User: The target is an MmcQ-like protein from Pseudomonadota: MNKHTVTEYLLKKPYTSVSQPFGEGVDVFKVKDKMFATFSLGSGKEKGTNGKMAGHYCINLKCEPNEALALRDIFDAVIPGYHMNKKLWNTVILDGSMPQGEIERMIDNSYLLVVSKMTKKDREIISIQL

The starting antibody Fv, numbered sequentially along each chain: VH: QVQLQESGPGLVKPSETLSLTCTVSGFSVTDRPVHWVRQAPGKGLEWLGVINYNGLTLYNTPFTSRLTISVDTSKNQFSLKLSSVTAADTAVYYCARADDQLLDHWGQGTLVTVSS VL: EIVLTQSPDFQSVTPKEKVTITCRASQSVANKLHWYQQKPDQSPKLLIKHASTLVSGIPSRFSGSGSGTDFTLTINSLEAEDAATYYCQQTQSDLMTFGQGTKLEIK

This is the structural model for those sequences.
């Protein structure tokens, strides 16, 4: 997956938008004003990541804590969320090692997890469109 | 082959209730939500509302007091009722299947004329 | 409510010319802007989804562009069968809306 295909996959989900509230270089994706993904190019200056993000596009995604730990054990490209709550977020490094279907599944799960914590009204509106 | 077919009376008297049925085939009513859209003669498209298989609905603001959309999963049918009609409700009424709010399959439409 | 304003309302066009139709949203709709074609006495037909993605089976002379508030539908070499009314649709807000339509006729 490349930048264009990831951005397209994120934005096709109902009620999503993208903005750069942290300035250029980091795209923040929201569903009804709640962040479910960020997308950026690793500069190589990311502390605590053993240089794994350098030169790669990376996605931050929300994840249930136990699944987040399991995914980090299974995939070298999945690390604790960079600049995010490390219990609740993973960073997925797009280095070519991850199957596209697994990346898409993790995107879907982040979106649905964020939706699950919304009001009953917002959950119902979104669920009509799924 | 996905198909939707609107049916109902073509003439309705003012102040009465307009009642339409959308019969679907080639997909289950549990697979996709269905939208209702109308078009007054010579005018543009107007979205009325949507229903999913659970019976959850969302109606366009002008219609919230008059519109009821329902689903009968045993008959593969959706229904629309619009109460207290006036001449302004004269239109071709469409049902359409949605994929992520994209109306990818439409019925042929049925003209409803509101006249005394 | 998000209002979609199309331009022009009507255009008389010559076959094989390039045609451009615009749609302006009253607030950002991201890429949730879609285009429909409605030929006389027919149901609308989805042409373009998510601003620029051509629906399978639609001729490649159709294209879409834009994001946010300003969107364009282009027909690169108009054919007689393209005489129709074109509608933009937004699906960013809870309540979807359509533009008022643009009617194309052949000169």
């Amino acid at each position: 997956m490349n930048k264009h295909t990831v951005t397209e996959y994120l934005l096709k989900k109902p009620y999503t938008s993208v903005s750069q509230p942290f300035g250029e270089g980091v795209d923040v994706f929201k569903v009804k004003d709640k962040m479910f993904a960020t997308f950026s190019l690793g500069s190589g200056k990311e502390k605590g990541t053993n240089g794994k993000m350098a030169g790669h596009y990376c996605i931050n995604l929300k994840c249930e804590p136990n699944e987040a730990l399991a995914l980090r054990d299974i995939f070298d490209a999945v690390i604790p969320g960079y600049h995010m709550n490390k219990k609740l977020w993973n960073t997925v490094i797009l280095d070519g090692s991850m199957p596209q279907g697994e990346i898409e599944r993790m995107i879907d799960n982040s979106y649905l997890l964020v939706v699950s914590k919304m009001t009953k009204k917002d959950r119902e509106i979104i669920s009509i469109q799924l | 082959q996905v198909q939707l077919q609107e049916s109902g009376p073509g003439l309705v008297k003012p102040s009465e209730t307009l009642s339409l049925t959308c019969t679907v085939s080639g997909f289950s009513v549990t697979d996709r939500p269905v939208h209702w859209v109308r078009q007054a003669p010579g005018k543009g498209l107007e979205w009325l509302g949507v229903i999913n298989y659970n019976g959850l609905t969302l109606y366009n603001t002008p219609f919230t007091s008059r519109l009821t959309i329902s689903v009968d999963t045993s008959k593969n049918q959706f229904s629309l009722k619009l109460s207290s009609v006036t001449a302004a409700d004269t239109a071709v009424y469409y049902c359409a299947r949605a994929d992520d709010q994209l109306l990818d399959h439409w019925g042929q439409g049925t003209l409803v004329t509101v006249s005394s | 409510e998000i209002v979609l304003t199309q331009s022009p309302d009507f255009q008389s066009v010559t076959p094989k010319e390039k045609v451009t139709i615009t749609c302006r949203a009253s607030q950002s709709v991201a890429n949730k802007l879609h285009w429909y074609q409605q030929k006389p006495d027919q149901s609308p037909k989805l042409l373009i989804k998510h601003a620029s993605t051509l629906v399978s089976g639609i001729p490649s002379r159709f294209s879409g562009s834009g994001s946010g508030t300003d969107f364009t539908l282009t027909i690169n070499s108009l054919e007689a069968e393209d005489a129709a009314t074109y509608y933009c649709q937004q699906t960013q807000s809870d309540l979807m809306t359509f533009g008022q339509g643009t009617k194309l006729e052949i000169k």

All structures and binding effects here are predictions, so experiments might show something different.

What does heavy-chain N to I at position 52 do?

Model: This variant is predicted to bind far more weakly. Heavy-chain N52 rests against target I128, but with isoleucine no reliable binding pose emerges. The position may need a polar group despite its hydrophobic neighbour.

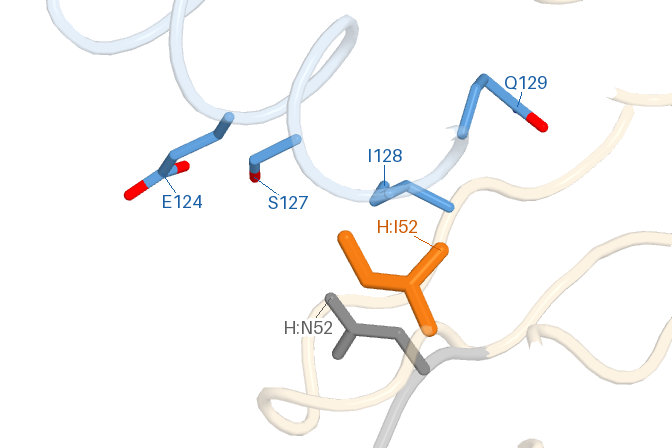
Heavy-chain N to I at position 52, overlaid on the earlier pose near target I128, with the old side chain gray, the new orange and target residues blue. Each close-up shows one of several predicted models, with close polar atoms joined by dashes; only those that persist from model to model count as bonds in the text.

User: What about heavy-chain L to M at position 56 with light-chain D to R at position 94?

Model: The pair is predicted to be very harmful. Heavy-chain L56 touches target I128, and light-chain D94 forms a salt bridge with target K32. The variant cannot be placed confidently. Arginine might repel that lysine, though neither mutation is isolated.

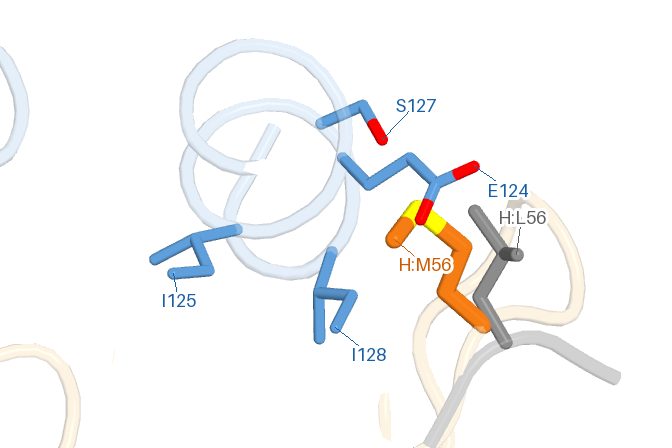
Heavy-chain L to M at position 56, overlaid on the earlier pose near target E124 and I128.

User: And heavy-chain V to L at position 50 with Q to L at position 101?

Model: Together they are predicted to destabilize the complex greatly. Heavy-chain V50 contacts target I128, while heavy-chain Q101 hydrogen-bonds to target Y15. Leucine's side chain cannot make that bond, but without a dependable pose the cause stays uncertain.

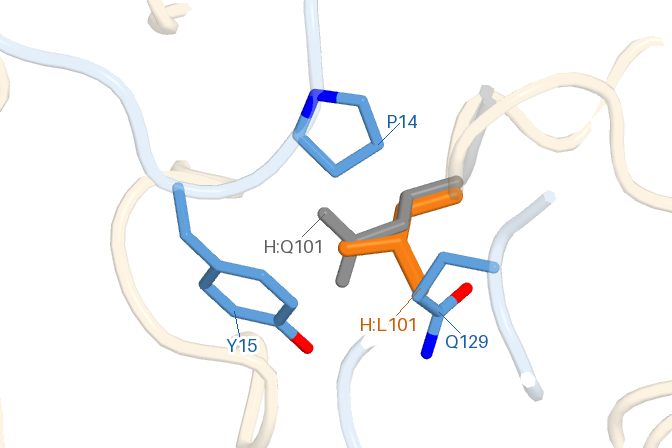
Heavy-chain Q to L at position 101, overlaid on the earlier pose near target Y15 and Q129.

User: How does heavy-chain L to I at position 56 fare?

Model: It is predicted to bind more weakly. Isoleucine still meets target I128, but heavy-chain N52 loses its contact there, and light-chain K32 loses a hydrogen bond to target T16. Branching nearer the backbone may disturb the fit.

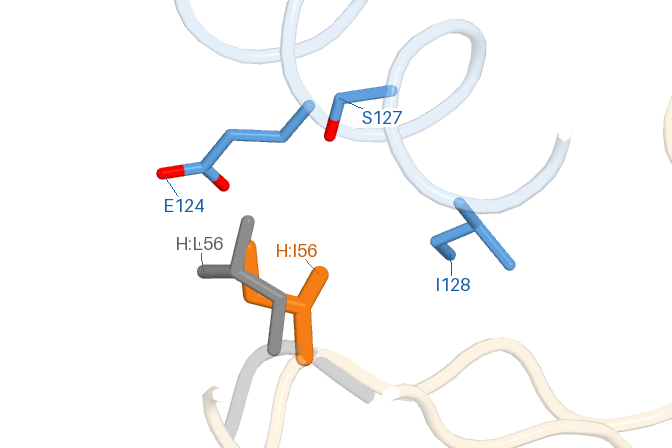
Heavy-chain L to I at position 56, near target E124 and I128.

User: What of heavy-chain T to Y at position 57 with light-chain Q to R at position 92?

Model: Much weaker binding is predicted. The original residues only graze the target, threonine at I128 and glutamine at Y15 through S17. The variant has no trustworthy pose, and those faint contacts do not explain why.

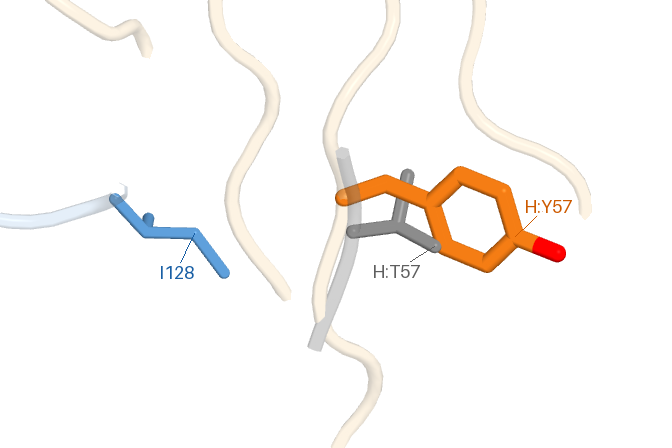
Heavy-chain T to Y at position 57, overlaid on the earlier pose near target I128.

User: And heavy-chain N to R at position 52 with light-chain M to W at position 96?

Model: This variant is predicted to bind more tightly and replaces the start as the working design. Arginine keeps the contact with target I128 and adds a hydrogen bond to the backbone of target L130, plausibly through its longer reach. Tryptophan lies against target Q129, whereas methionine had no steady partner. Heavy-chain Q101 loses its bond to target Y15, and neither mutation can be credited alone.

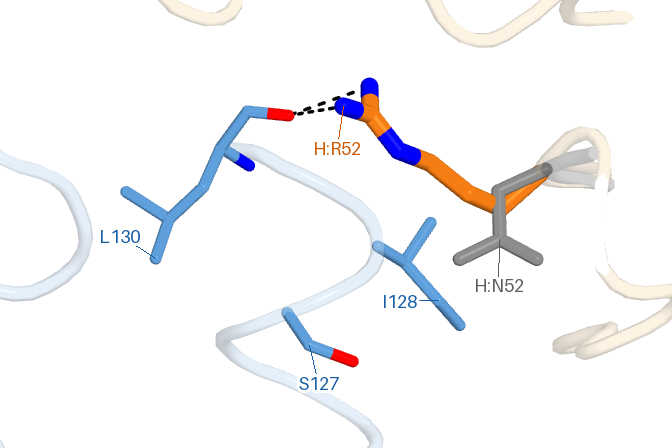
Heavy-chain N to R at position 52, near target I128 and L130.

User: What does light-chain Q to Y at position 92 do?

Model: It is predicted to be harmful. In the working design, glutamine sits against target Y15 and hydrogen-bonds to the backbone of target T16. Tyrosine only brushes the target, suggesting that its rigid ring cannot substitute for the flexible amide.

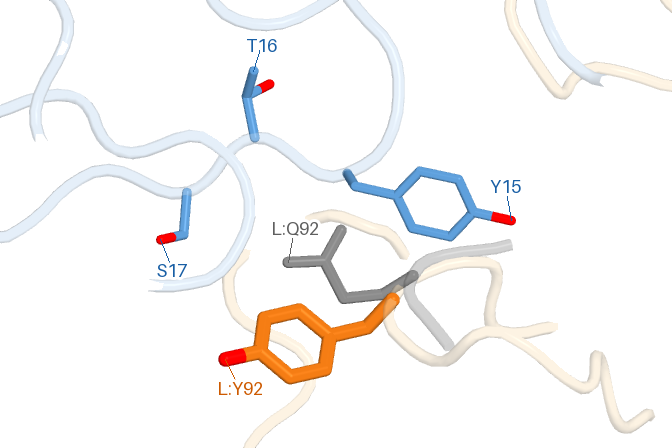
Light-chain Q to Y at position 92, near target Y15, T16 and S17.

User: How about light-chain K to L at position 32 with L to E at position 95?

Model: They are predicted to destabilize the complex. Light-chain K32 hydrogen-bonds to target T16 and the backbone of L11 and K13. Leucine simply rests on target Y15, T16 and S17. Neither residue at light-chain position 95 makes steady contact, so the lost bonds are the likelier cause.

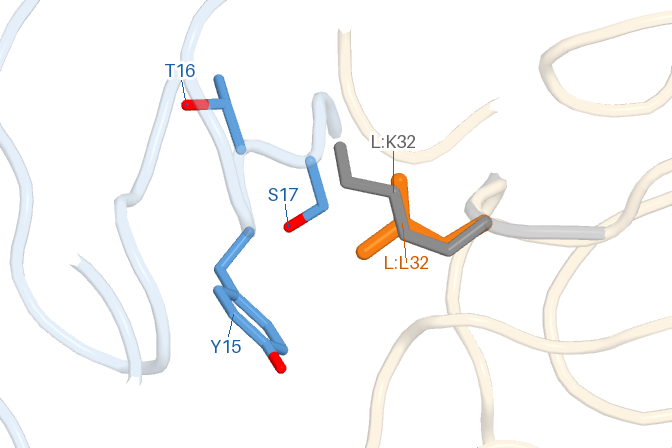
Light-chain K to L at position 32, near target Y15, T16 and S17, with the old binder overlaid on the new pose.

User: And heavy-chain P to R at position 33 with light-chain D to G at position 94?

Model: The variant is predicted to bind far more weakly, with no reliable pose. The proline touches target I128, and the aspartate pairs with target K32 while touching I125. Losing either set of contacts could matter.

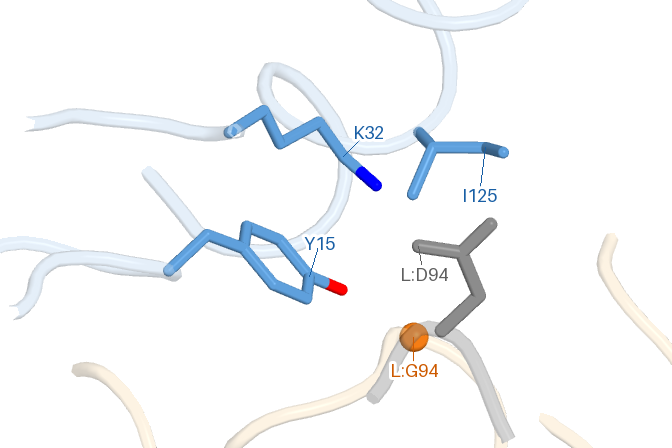
Light-chain D to G at position 94, overlaid on the earlier pose near target K32 and I125.

User: What about heavy-chain L to P at position 56?

Model: It is predicted to be helpful and joins the working design. Proline contacts target E124 and I128 just as leucine does, while light-chain K32 shifts a backbone hydrogen bond from target K13 to T16. The contacts do not clearly explain the gain, though proline may steady the loop.

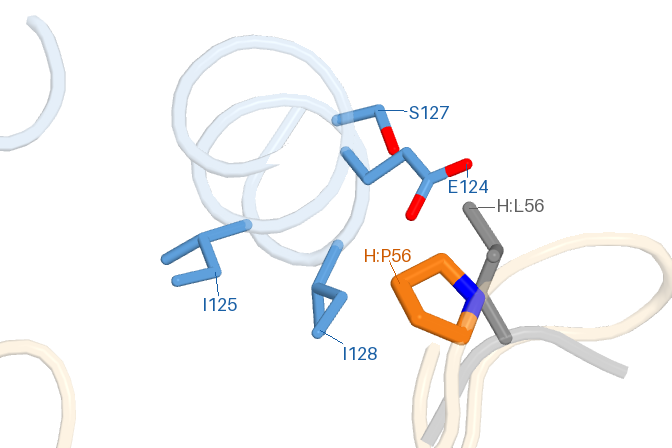
Heavy-chain L to P at position 56, near target E124 and I128.

User: What follows from light-chain T to F at position 53 with D to E at position 94?

Model: The pair is predicted to be strongly destabilizing. Threonine hardly reaches target E8, whereas phenylalanine contacts target H4, E8 and L11. Glutamate keeps the salt bridge to target K32 but approaches the like charge of target D122. Light-chain Q92 also loses its hold on target Y15 and T16, so these costs may outweigh the added packing.

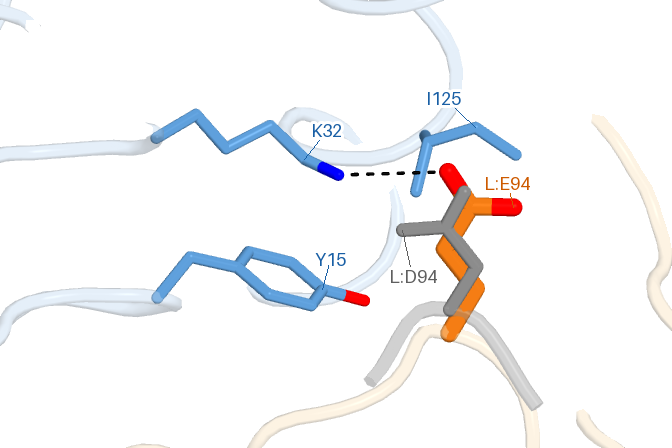
Light-chain D to E at position 94, near target Y15, K32 and I125.

User: And heavy-chain D to Y at position 100 with light-chain W to M at position 96?

Model: These are predicted to stabilize the complex, and both carry forward. Aspartate has no steady partner, but tyrosine lies against target K12, P14 and L130, whose nonpolar portions plausibly suit a ring. Restoring methionine gives up its position's contact with target Q129, while heavy-chain Q101 regains its bond to target Y15. Either mutation could contribute.

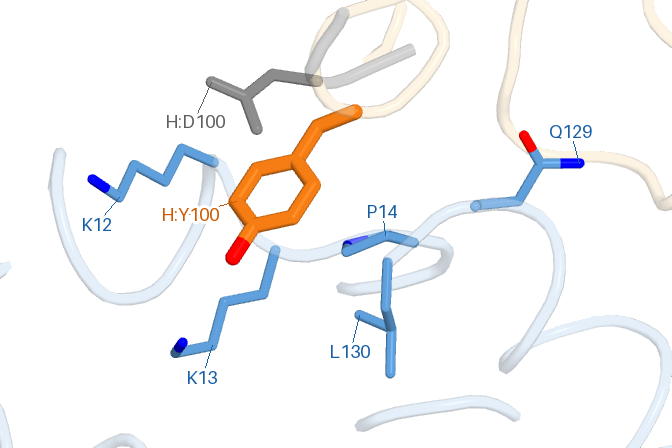
Heavy-chain D to Y at position 100, near target K12, P14 and L130.

User: How about heavy-chain R to N at position 52 with Q to R at position 101?

Model: This variant is predicted to bind much more weakly. Asparagine lacks the bond to the backbone of target L130, and the new arginine bonds to target Q129 instead of Y15. The whole pose shifts and several light-chain contacts disappear, so the damage may extend beyond either site.

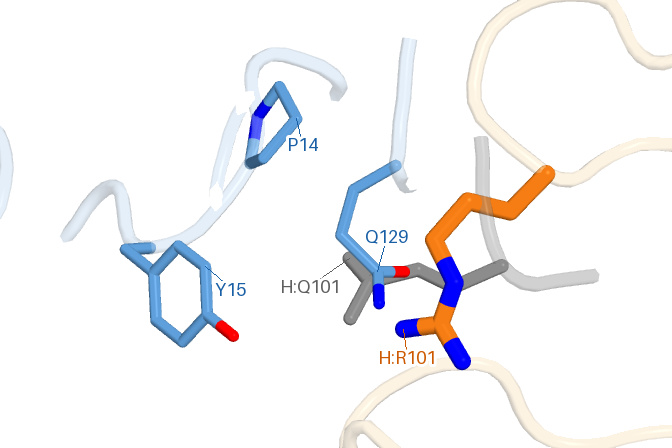
Heavy-chain Q to R at position 101, near target Y15 and Q129.

User: What does light-chain D to E at position 94 do alone?

Model: It is predicted to be harmful. The salt bridge to target K32 survives, but glutamate again nears target D122, and light-chain Q92 again loses target Y15 and T16. The longer side chain appears to fit poorly despite keeping its charge.

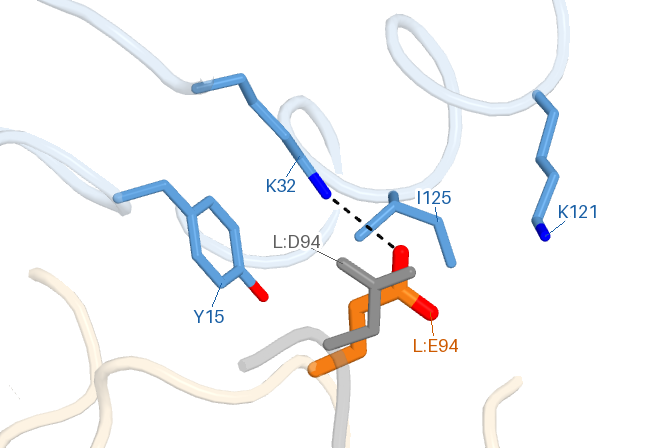
Light-chain D to E at position 94, near target K32, K121 and I125.

User: Which design comes out best, and what does this target want?

Model: The best design carries heavy-chain R52, P56 and Y100 with the original light chain: VH: QVQLQESGPGLVKPSETLSLTCTVSGFSVTDRPVHWVRQAPGKGLEWLGVIRYNGPTLYNTPFTSRLTISVDTSKNQFSLKLSSVTAADTAVYYCARADYQLLDHWGQGTLVTVSS VL: EIVLTQSPDFQSVTPKEKVTITCRASQSVANKLHWYQQKPDQSPKLLIKHASTLVSGIPSRFSGSGSGTDFTLTINSLEAEDAATYYCQQTQSDLMTFGQGTKLEIK

It is predicted to bind far more tightly than the start, with a confidently modelled interface.

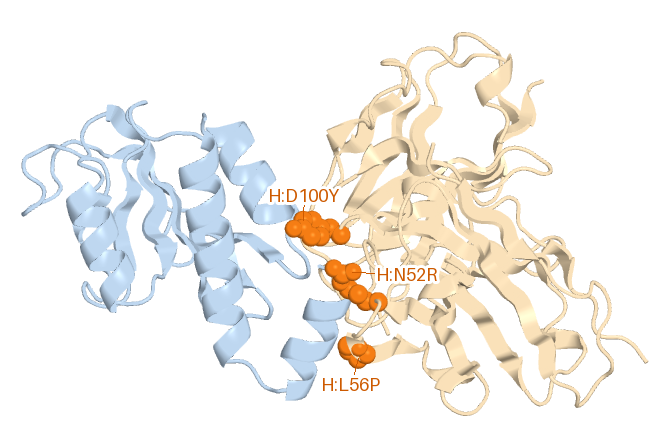
The final complex, with the target pale blue, the binder pale orange and side chains that differ from the start as orange spheres.

In the heavy chain, the predictions favor surrounding target I128 with compact V50 and P56 and with R52, a long hydrogen-bond donor that reaches the backbone of target L130. They also favor aromatic Y100 against target K12, P14 and L130, and the amide of Q101 beside target Y15.

In the light chain, they favor hydrogen bonds from K32 and Q92 around target T16, and the short acidic D94 facing target K32. They argue against lengthening, removing or reversing that acid, placing isoleucine at heavy-chain position 56, or trading hydrogen-bonding side chains for hydrophobic bulk, although several of these preferences rest on paired mutations.